The target is a NUDIX domain-containing protein from Kribbella.

Target sequence: MTLRRSVECWLTHADGEILLLHVPPSASLPQGFWQPLTGGVEAAEKPLQAAVRDVREKTGQQVDPAAFRFMDDGVRVQVSADFEVVKSLYVVELPSREIATAPAAHDDHRWMATGEVGALLHWQSNRETWQRISALL

Starting minibinder sequence: MIFVLKVLIKEAKEIIAELEKELEDMDDGGKKSKDSEDQIIAKMMQANQILIMLESILKELEQ

The two are predicted to dock like this:
């Protein structure tokens, strides 16, 4: 059993909308898919450090660690029989709606009203974490 | 039908194992993958959904 530590960040703005990022199309997923910001936790990092770095890398915004609201830890997603992702969940308000996407990771972004987020999410695991997060907002 | 399902199941498992190795190689600082981490994980999840479906069908046929 392989465990990969990851962060999942639900990015907001003062207007209450949620940022979703589009993973580019590939042969097996020709439409790509929409997701919250996610990224691996490196060996020398704590989850909060990974979250701050991931937000900077994928949005271009350096956000103070104190602005990250911790929501949950130990959230497991079964990727395959022998591979799980274990997530730490955060909510963080971005100071700007302008997103400098990292083209290798994402080819589009969209600010969504909270009521519309669930329908755009491709993965059931993201819909489940969104349901938990949105109930606490 | 059962033989073909067993072949497809084996192939799906091999694809998943190759993707796990690809992700592991990226973690070691390699830039050898053409896909991002999110794309590799997405491929693994999709292949696993297919594998579960094939295994369910096989289980019903062997009953």
């Amino acid at each position: 059993m392989t465990l990969r530590r990851s962060v999942e960040c639900w990015l907001t703005h003062a207007d209450g909308e949620i940022l979703l990022l589009h993973v580019p199309p590939s042969a097996s997923l020709p439409q790509g898919f929409w997701q919250p910001l996610t990224g691996g936790v490196e060996a020398a990092e704590k989850p909060l450090q990974a979250a701050v770095r991931d937000v900077r890398e994928k949005t271009g915004q350096q956000v103070d660690p104190a602005a990250f609201r911790f929501m949950d830890d130990g959230v497991r997603v079964q990727v395959s029989a022998d591979f799980e992702v274990v997530k730490s969940l955060y909510v963080v308000e971005l100071p700007s709606r302008e997103i400098a996407t990292a083209p290798a990771a994402h080819d589009d972004h969209r600010w969504m009203a909270t009521g519309e987020v669930g329908a755009l999410l491709h993965w059931q695991s993201n819909r489940e974490t969104w349901q938990r997060i949105s109930a606490l907002l | 039908m059962i033989f073909v399902l067993k072949v497809l199941i084996k192939e799906a498992k091999e694809i998943i194992a190759e993707l796990e190795k690809e992700l592991e190689d990226m973690d070691d600082g390699g830039k050898k993958s053409k896909d991002s981490e999110d794309q590799i994980i997405a491929k693994m999840m999709q292949a696993n959904q297919i594998l579960i479906m094939l295994e369910s069908i096989l289980k019903e046929l062997e009953q």

Every structure and binding outcome here is a computational prediction, and none comes from an assay.

## Round 1: Positions 41 and 44

The binder carrying I41L/M44R is predicted to bind far worse than its parent, the starting design. In the parent's second helix, Ile41 and Met44 rest against target Val79, with Met44 also reaching target Phe83. The variant has no reliable pose, perhaps because a charged arginine suits this greasy patch poorly.

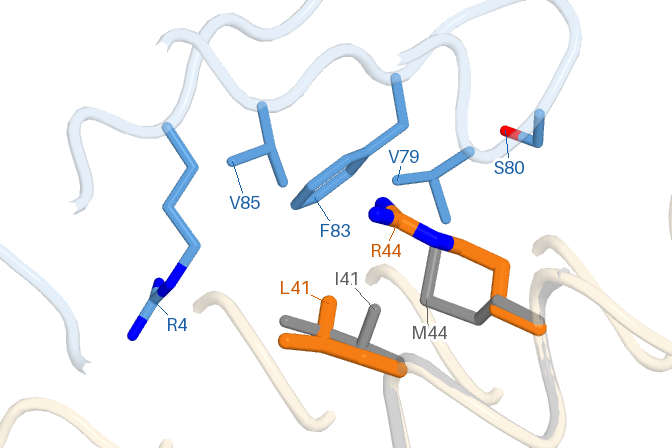
M44R and I41L laid onto the parent's pose near target Val79 and Phe83, with old side chains gray, new ones orange and target residues blue. Each close-up shows one of several predicted models, with close polar atoms joined by dashes; the text follows the consensus of the predictions, so the two can differ.

## Round 2: Positions 20 and 42

E20K/A42G is predicted to enhance affinity and becomes the parent. On the first helix, Glu20 contacts target Ser80 and Phe83, whereas Lys20 hydrogen-bonds to target Thr2 and forms a salt bridge with Asp82. Gly42 largely gives up alanine's packing against target Phe33 and Trp123. The new charge pairing may help, though either swap could be responsible.

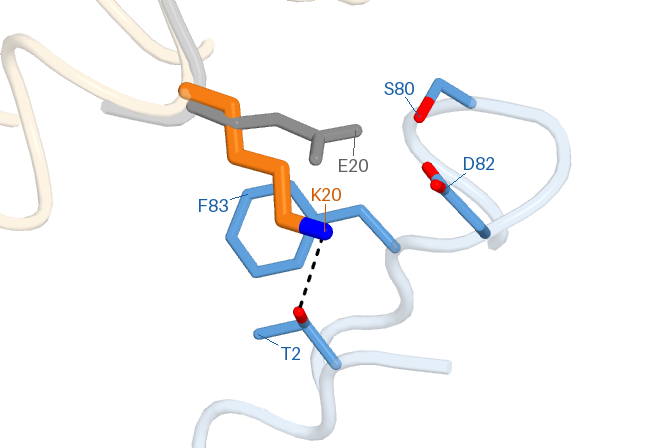
E20K beside target Thr2, Ser80, Asp82 and Phe83.

## Round 3: Positions 20 and 39

Relative to the parent, K20E/Q39L greatly weakens the predicted association, leaving no trustworthy pose. The parent's Gln39 hydrogen-bonds to the backbone of target Pro24 and Pro25, which a leucine side chain cannot do. Glu20 also reverses the charge that pairs with target Asp82.

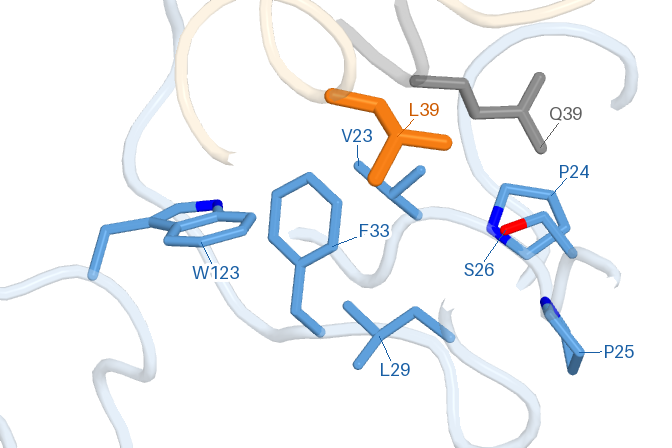
Q39L near target Val23, Pro24, Pro25 and Ser26.

## Round 4: Positions 20 and 39 again

With K20M/Q39A, the binder falls far short of the parent in predicted binding. Met20 lies against target Phe83 but loses lysine's polar contacts. Ala39 has no lasting contact, and neighboring Asp38 lets go of target Val23 and Gln35. Glutamine's reach and amide group probably help anchor this stretch.

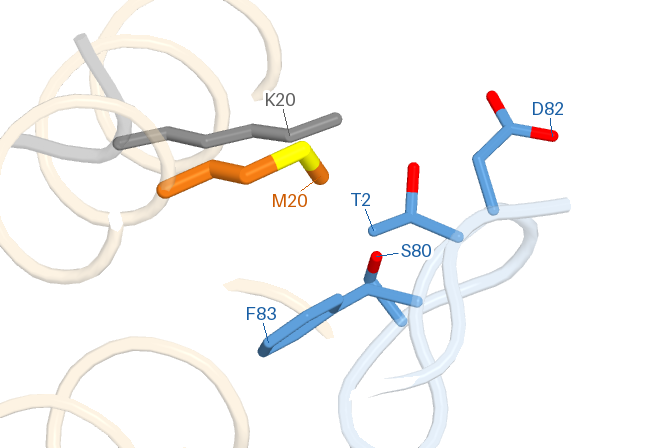
K20M among target Thr2, Ser80, Asp82 and Phe83.

## Round 5: Positions 41 and 49

I41D/Q49Y sharply reduces predicted affinity, and the model cannot place the binder with confidence. The parent's Gln49 only grazes target Trp123, while Ile41 packs against target Val79. Burying aspartate's charge there is a plausible cost, though the bulky tyrosine may contribute.

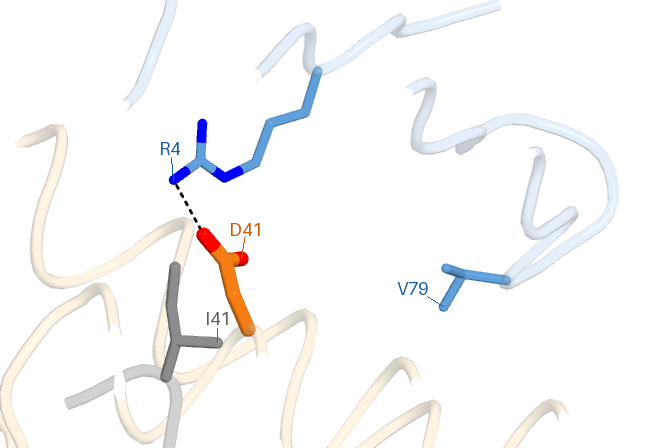
I41D near target Arg4 and Val79.

## Round 6: Positions 16 and 44

Compared with the parent, I16Q/M44P makes the modelled association much weaker. Binder position 16 skims target Ser80 either way. Pro44 keeps target Val79 but loses Phe83, and proline tends to distort helices. The pose shifts: the binder's loop gains contacts with target Gly40, Glu57 and Lys58, while Lys20 and Asp38 lose some of theirs.

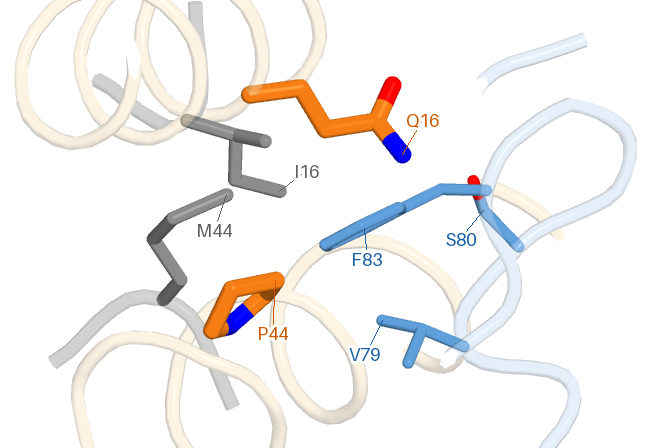
M44P and I16Q with target Val79, Ser80 and Phe83.

## Round 7: Positions 20 and 38

The K20Q/D38Y binder underperforms the parent in predicted binding. Gln20 keeps the hydrogen bond to target Thr2 but not the Asp82 salt bridge. Tyr38 trades aspartate's bond to target Gln35 for bonds to Thr38 and Lys58, and packs more widely, reaching Ala105 and His106. Broader contact does not ensure a better design.

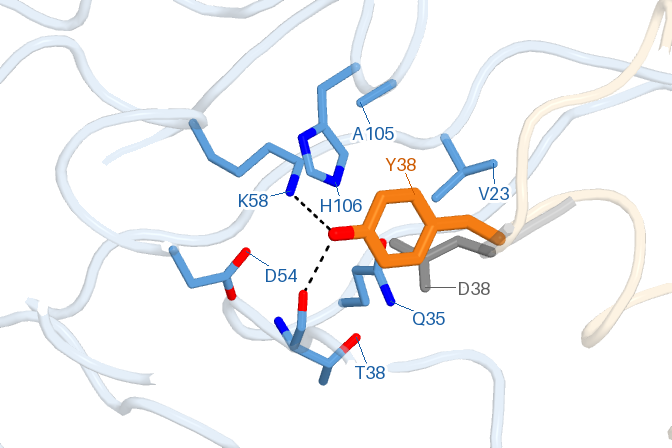
D38Y among target Val23, Gln35, Thr38, Lys58 and His106.

## Round 8: Positions 39 and 43

Q39D/K43Q comes out as affinity-reducing in the predictions. Gln43 engages target Ser26 and Ser28, which Lys43 only brushes. Asp39 bonds to target Ser26 but loses the backbone bonds to Pro24 and Pro25. That loss may outweigh the gains, since aspartate lacks glutamine's hydrogen-bond donor.

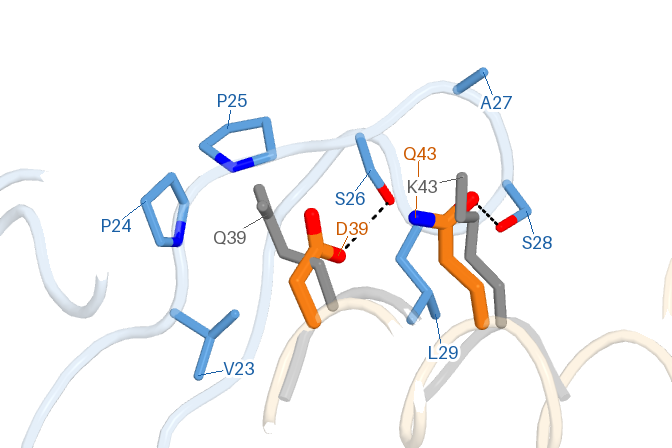
Q39D and K43Q along the target stretch from Val23 to Leu29.

## Round 9: Positions 37 and 41

Against the parent, E37D/I41V weakens the computed association. Asp37 retains the salt bridge to target Arg4, but loses glutamate's packing there and its bond to the backbone of target Gly40. Val41 still meets target Val79. Each side chain is a carbon smaller, which may loosen the fit.

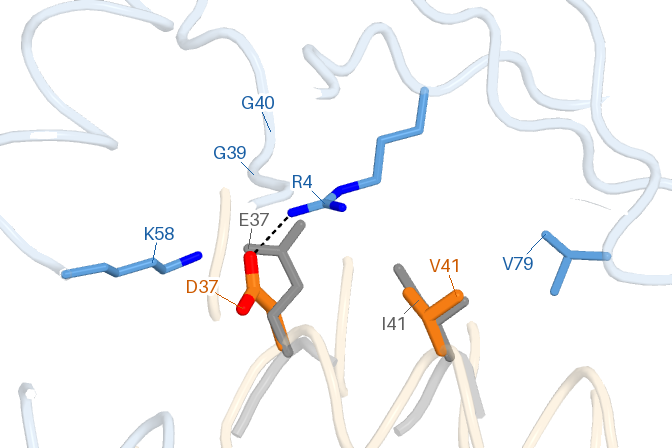
E37D and I41V near target Arg4, Gly40 and Val79.

## Round 10: Positions 42 and 48

Carrying G42L/N48Q, the binder is expected to trail the parent badly, and no dependable pose emerges. The parent's Gly42 faces target Leu29, Phe33 and Trp123, while Asn48 nestles against target Val79 and Ser80. Both replacements are larger, so crowding is a reasonable guess.

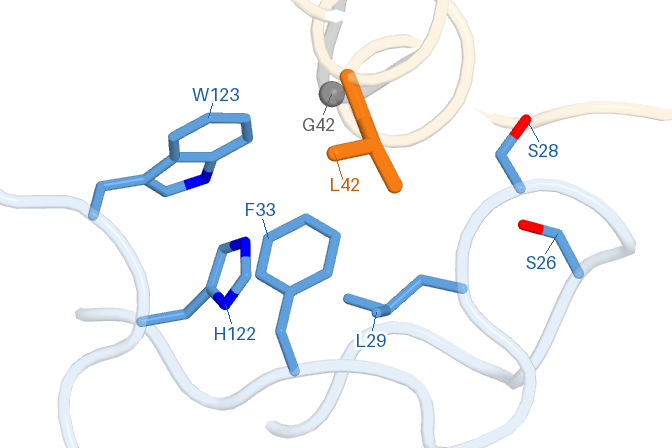
G42L facing target Leu29, Phe33 and Trp123.

## Round 11: Positions 37 and 48

For E37T/N48L, the prediction is a large loss of affinity, with no convincing pose. Thr37 cannot reproduce glutamate's salt bridge to target Arg4, and Leu48 removes a polar amide beside target Ser80. Either could be costly.

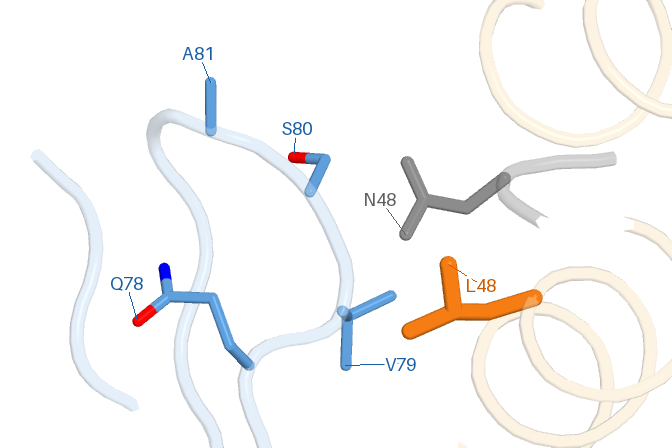
N48L next to target Gln78, Val79, Ser80 and Ala81.

## Round 12: Positions 42 and 45

Relative to the parent, G42Y/M45I greatly weakens predicted binding. Tyr42 packs against target Phe33 and Trp123 and bonds to Asn126, none of which glycine manages. But Ile45 touches only target Val79, where methionine also reaches Trp123, and binder Asp38 and Gln39 lose contacts. The large ring may push the helix out of place.

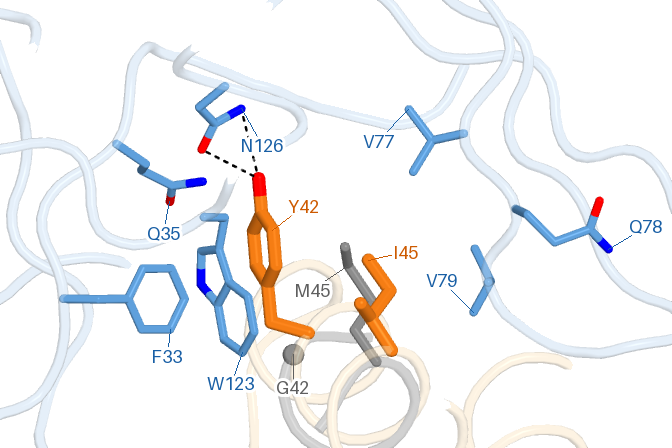
M45I and G42Y near target Phe33, Val79, Trp123 and Asn126.

## Round 13: Positions 37 and 43

The E37Q/K43S binder roughly matches the parent in predicted binding and is not carried forward. Gln37 replaces the salt bridge to target Arg4 with a hydrogen bond, while Ser43, like lysine, only skims the target's Ser26 loop. Length may matter more than charge at binder position 37, unless removing Lys43 masks a cost.

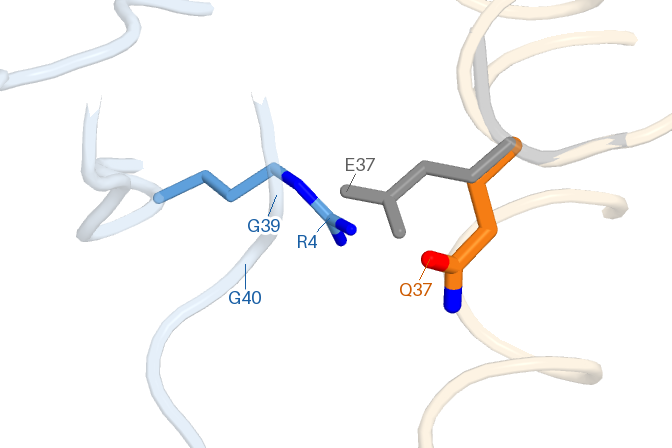
E37Q beside target Arg4, Gly39 and Gly40.

## Round 14: Positions 20 and 36

K20E/S36L is classed as strongly affinity-reducing by the model. Glu20 returns to target Ser80, abandoning Thr2 and Asp82, and Leu36 loses serine's faint touch on target Ala104 and Ala105. Binder Asp35 and Gln39 pick up those alanines, but Leu23, Asp38 and Gln39 shed other contacts, suggesting that the binder sits differently.

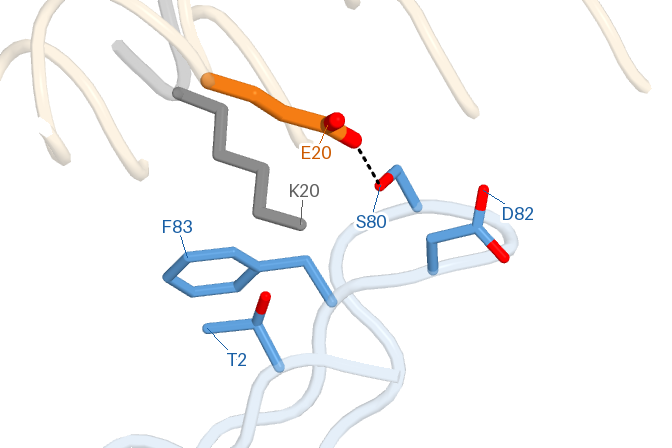
K20E with target Thr2, Ser80, Asp82 and Phe83.

## Round 15: Positions 36 and 48

Compared with the parent, S36N/N48L leaves the predicted association far weaker and the pose uncertain. The parent's Ser36, in a loop, hardly meets the target, whereas Asn48 lies against target Val79 and Ser80. Both variants with Leu48 fare badly, casting suspicion on it without isolating it.

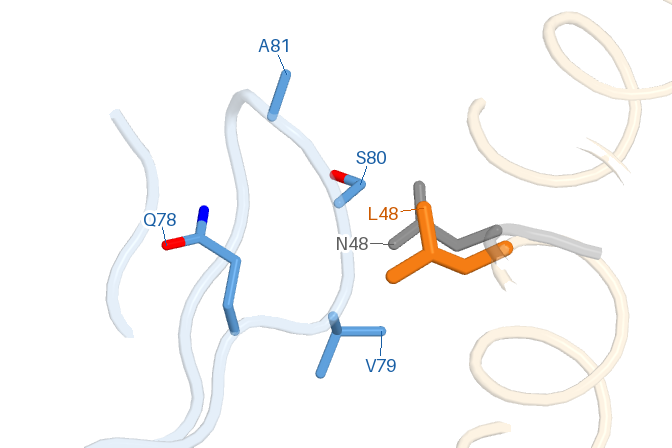
N48L alongside target Val79 and Ser80.

## Round 16: Positions 16 and 41

With I16V/I41V, the binder is predicted to bind less well than the parent. Val16 still grazes target Ser80 and Val41 still packs against target Val79, so the contacts do not explain the drop. Valine may fill space less well or, as a poor helix former, destabilize the binder.

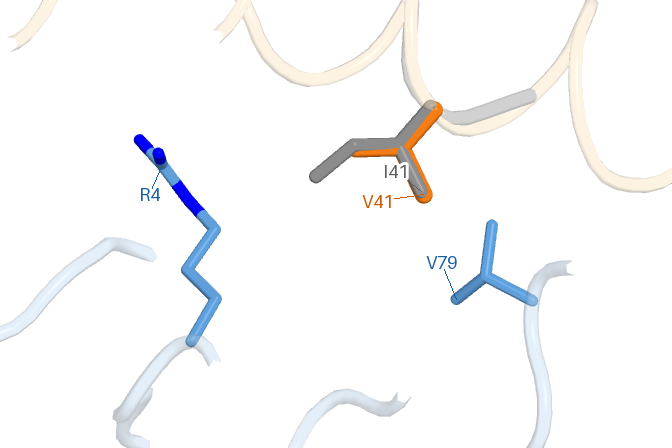
I41V near target Arg4 and Val79.

## Round 17: Positions 35 and 43

D35L/K43E is predicted to be affinity-enhancing and takes over as parent. Binder loop position 35 only brushes target Ser26, before and after. Unlike lysine, Glu43 hydrogen-bonds to target Ser26 and Ser28 and to the backbone of Ala27 and Ser28. A carboxylate suits a loop offering hydroxyl and backbone NH groups, making Glu43 the likelier contributor.

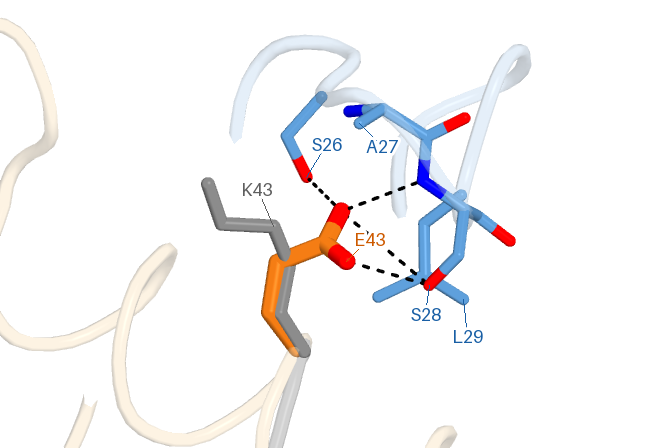
K43E at target Ser26, Ala27, Ser28 and Leu29.

## Round 18: Positions 24 and 47

Relative to the parent, E24D/A47N strengthens the predicted association, and both swaps are kept. Asn47 bonds to target Ser28 where alanine makes no stable contact, and Glu43 adds a bond to the backbone of target Leu29. Asp24 loses glutamate's light touch on target Thr2, and Lys20 leaves target Thr2 and Asp82. The firmer hold on the loop may more than compensate.

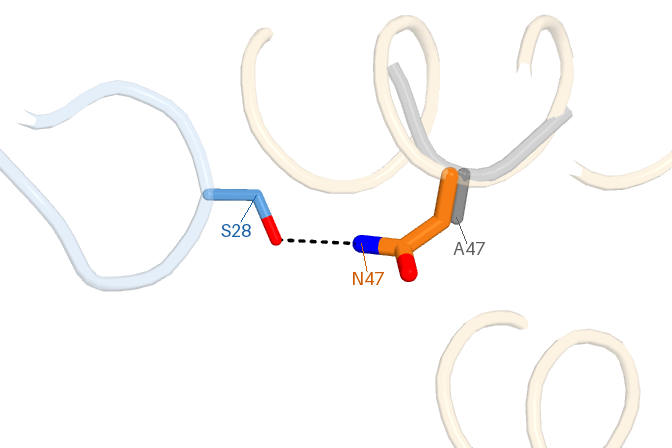
A47N beside target Ser28.

## Round 19: Positions 20 and 46

The binder with K20H/Q46A is about level with the parent in predicted binding, so the parent stays. His20 keeps lysine's packing against target Phe83 and adds a bond to Thr2. Ala46 retains target Leu29 but loses Ser28, and Glu43 drops its bond to the Leu29 backbone. Gains and losses may cancel.

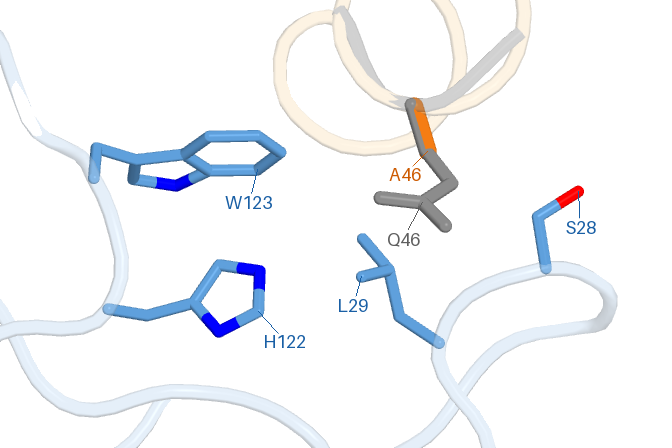
Q46A near target Ser28, Leu29, His122 and Trp123.

## The resulting design

The best design comes from round 18 and carries E20K/E24D/D35L/A42G/K43E/A47N. It is predicted to bind far better than the starting design, with a confidently modelled interface.

Final sequence: MIFVLKVLIKEAKEIIAELKKELDDMDDGGKKSKLSEDQIIGEMMQNNQILIMLESILKELEQ

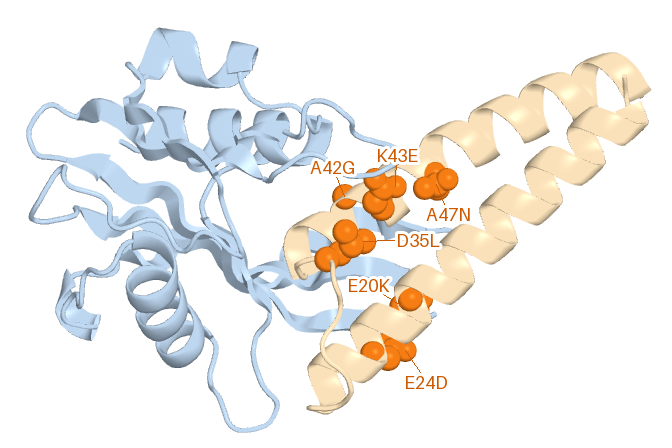
The final complex, with the target pale blue, the binder pale orange and side chains that differ from the start as orange spheres.

## What this target wants

Every swap was tested in a pair, so single-position preferences are inferences. The predictions favor a hydrophobic center, with binder Ile41, Met44 and Met45 covering target Val79, Phe83 and Trp123, and a compact, polar Asn48 alongside. Binder position 42 seems best kept tiny.

Along the target's Pro24 to Leu29 loop, they favor hydrogen-bonding side chains: Gln39 for the backbone carbonyls, Glu43 for the serines and backbone NH groups, and Asn47 for Ser28.

Target Arg4 is met by binder Leu23, Asp27 and a long polar residue at 37, either glutamate or glutamine. Binder Asp38 pairs with target Gln35 and Lys58. Lysine or histidine serves at binder position 20, and the salt bridge to target Asp82 appears dispensable.

The predictions argue against charge or proline in the hydrophobic center, bulk at binder position 42, a return to Glu20, and replacing Gln39, Ile41 or Asn48. Extra contacts seem to help most when the existing anchors on the second helix stay in place.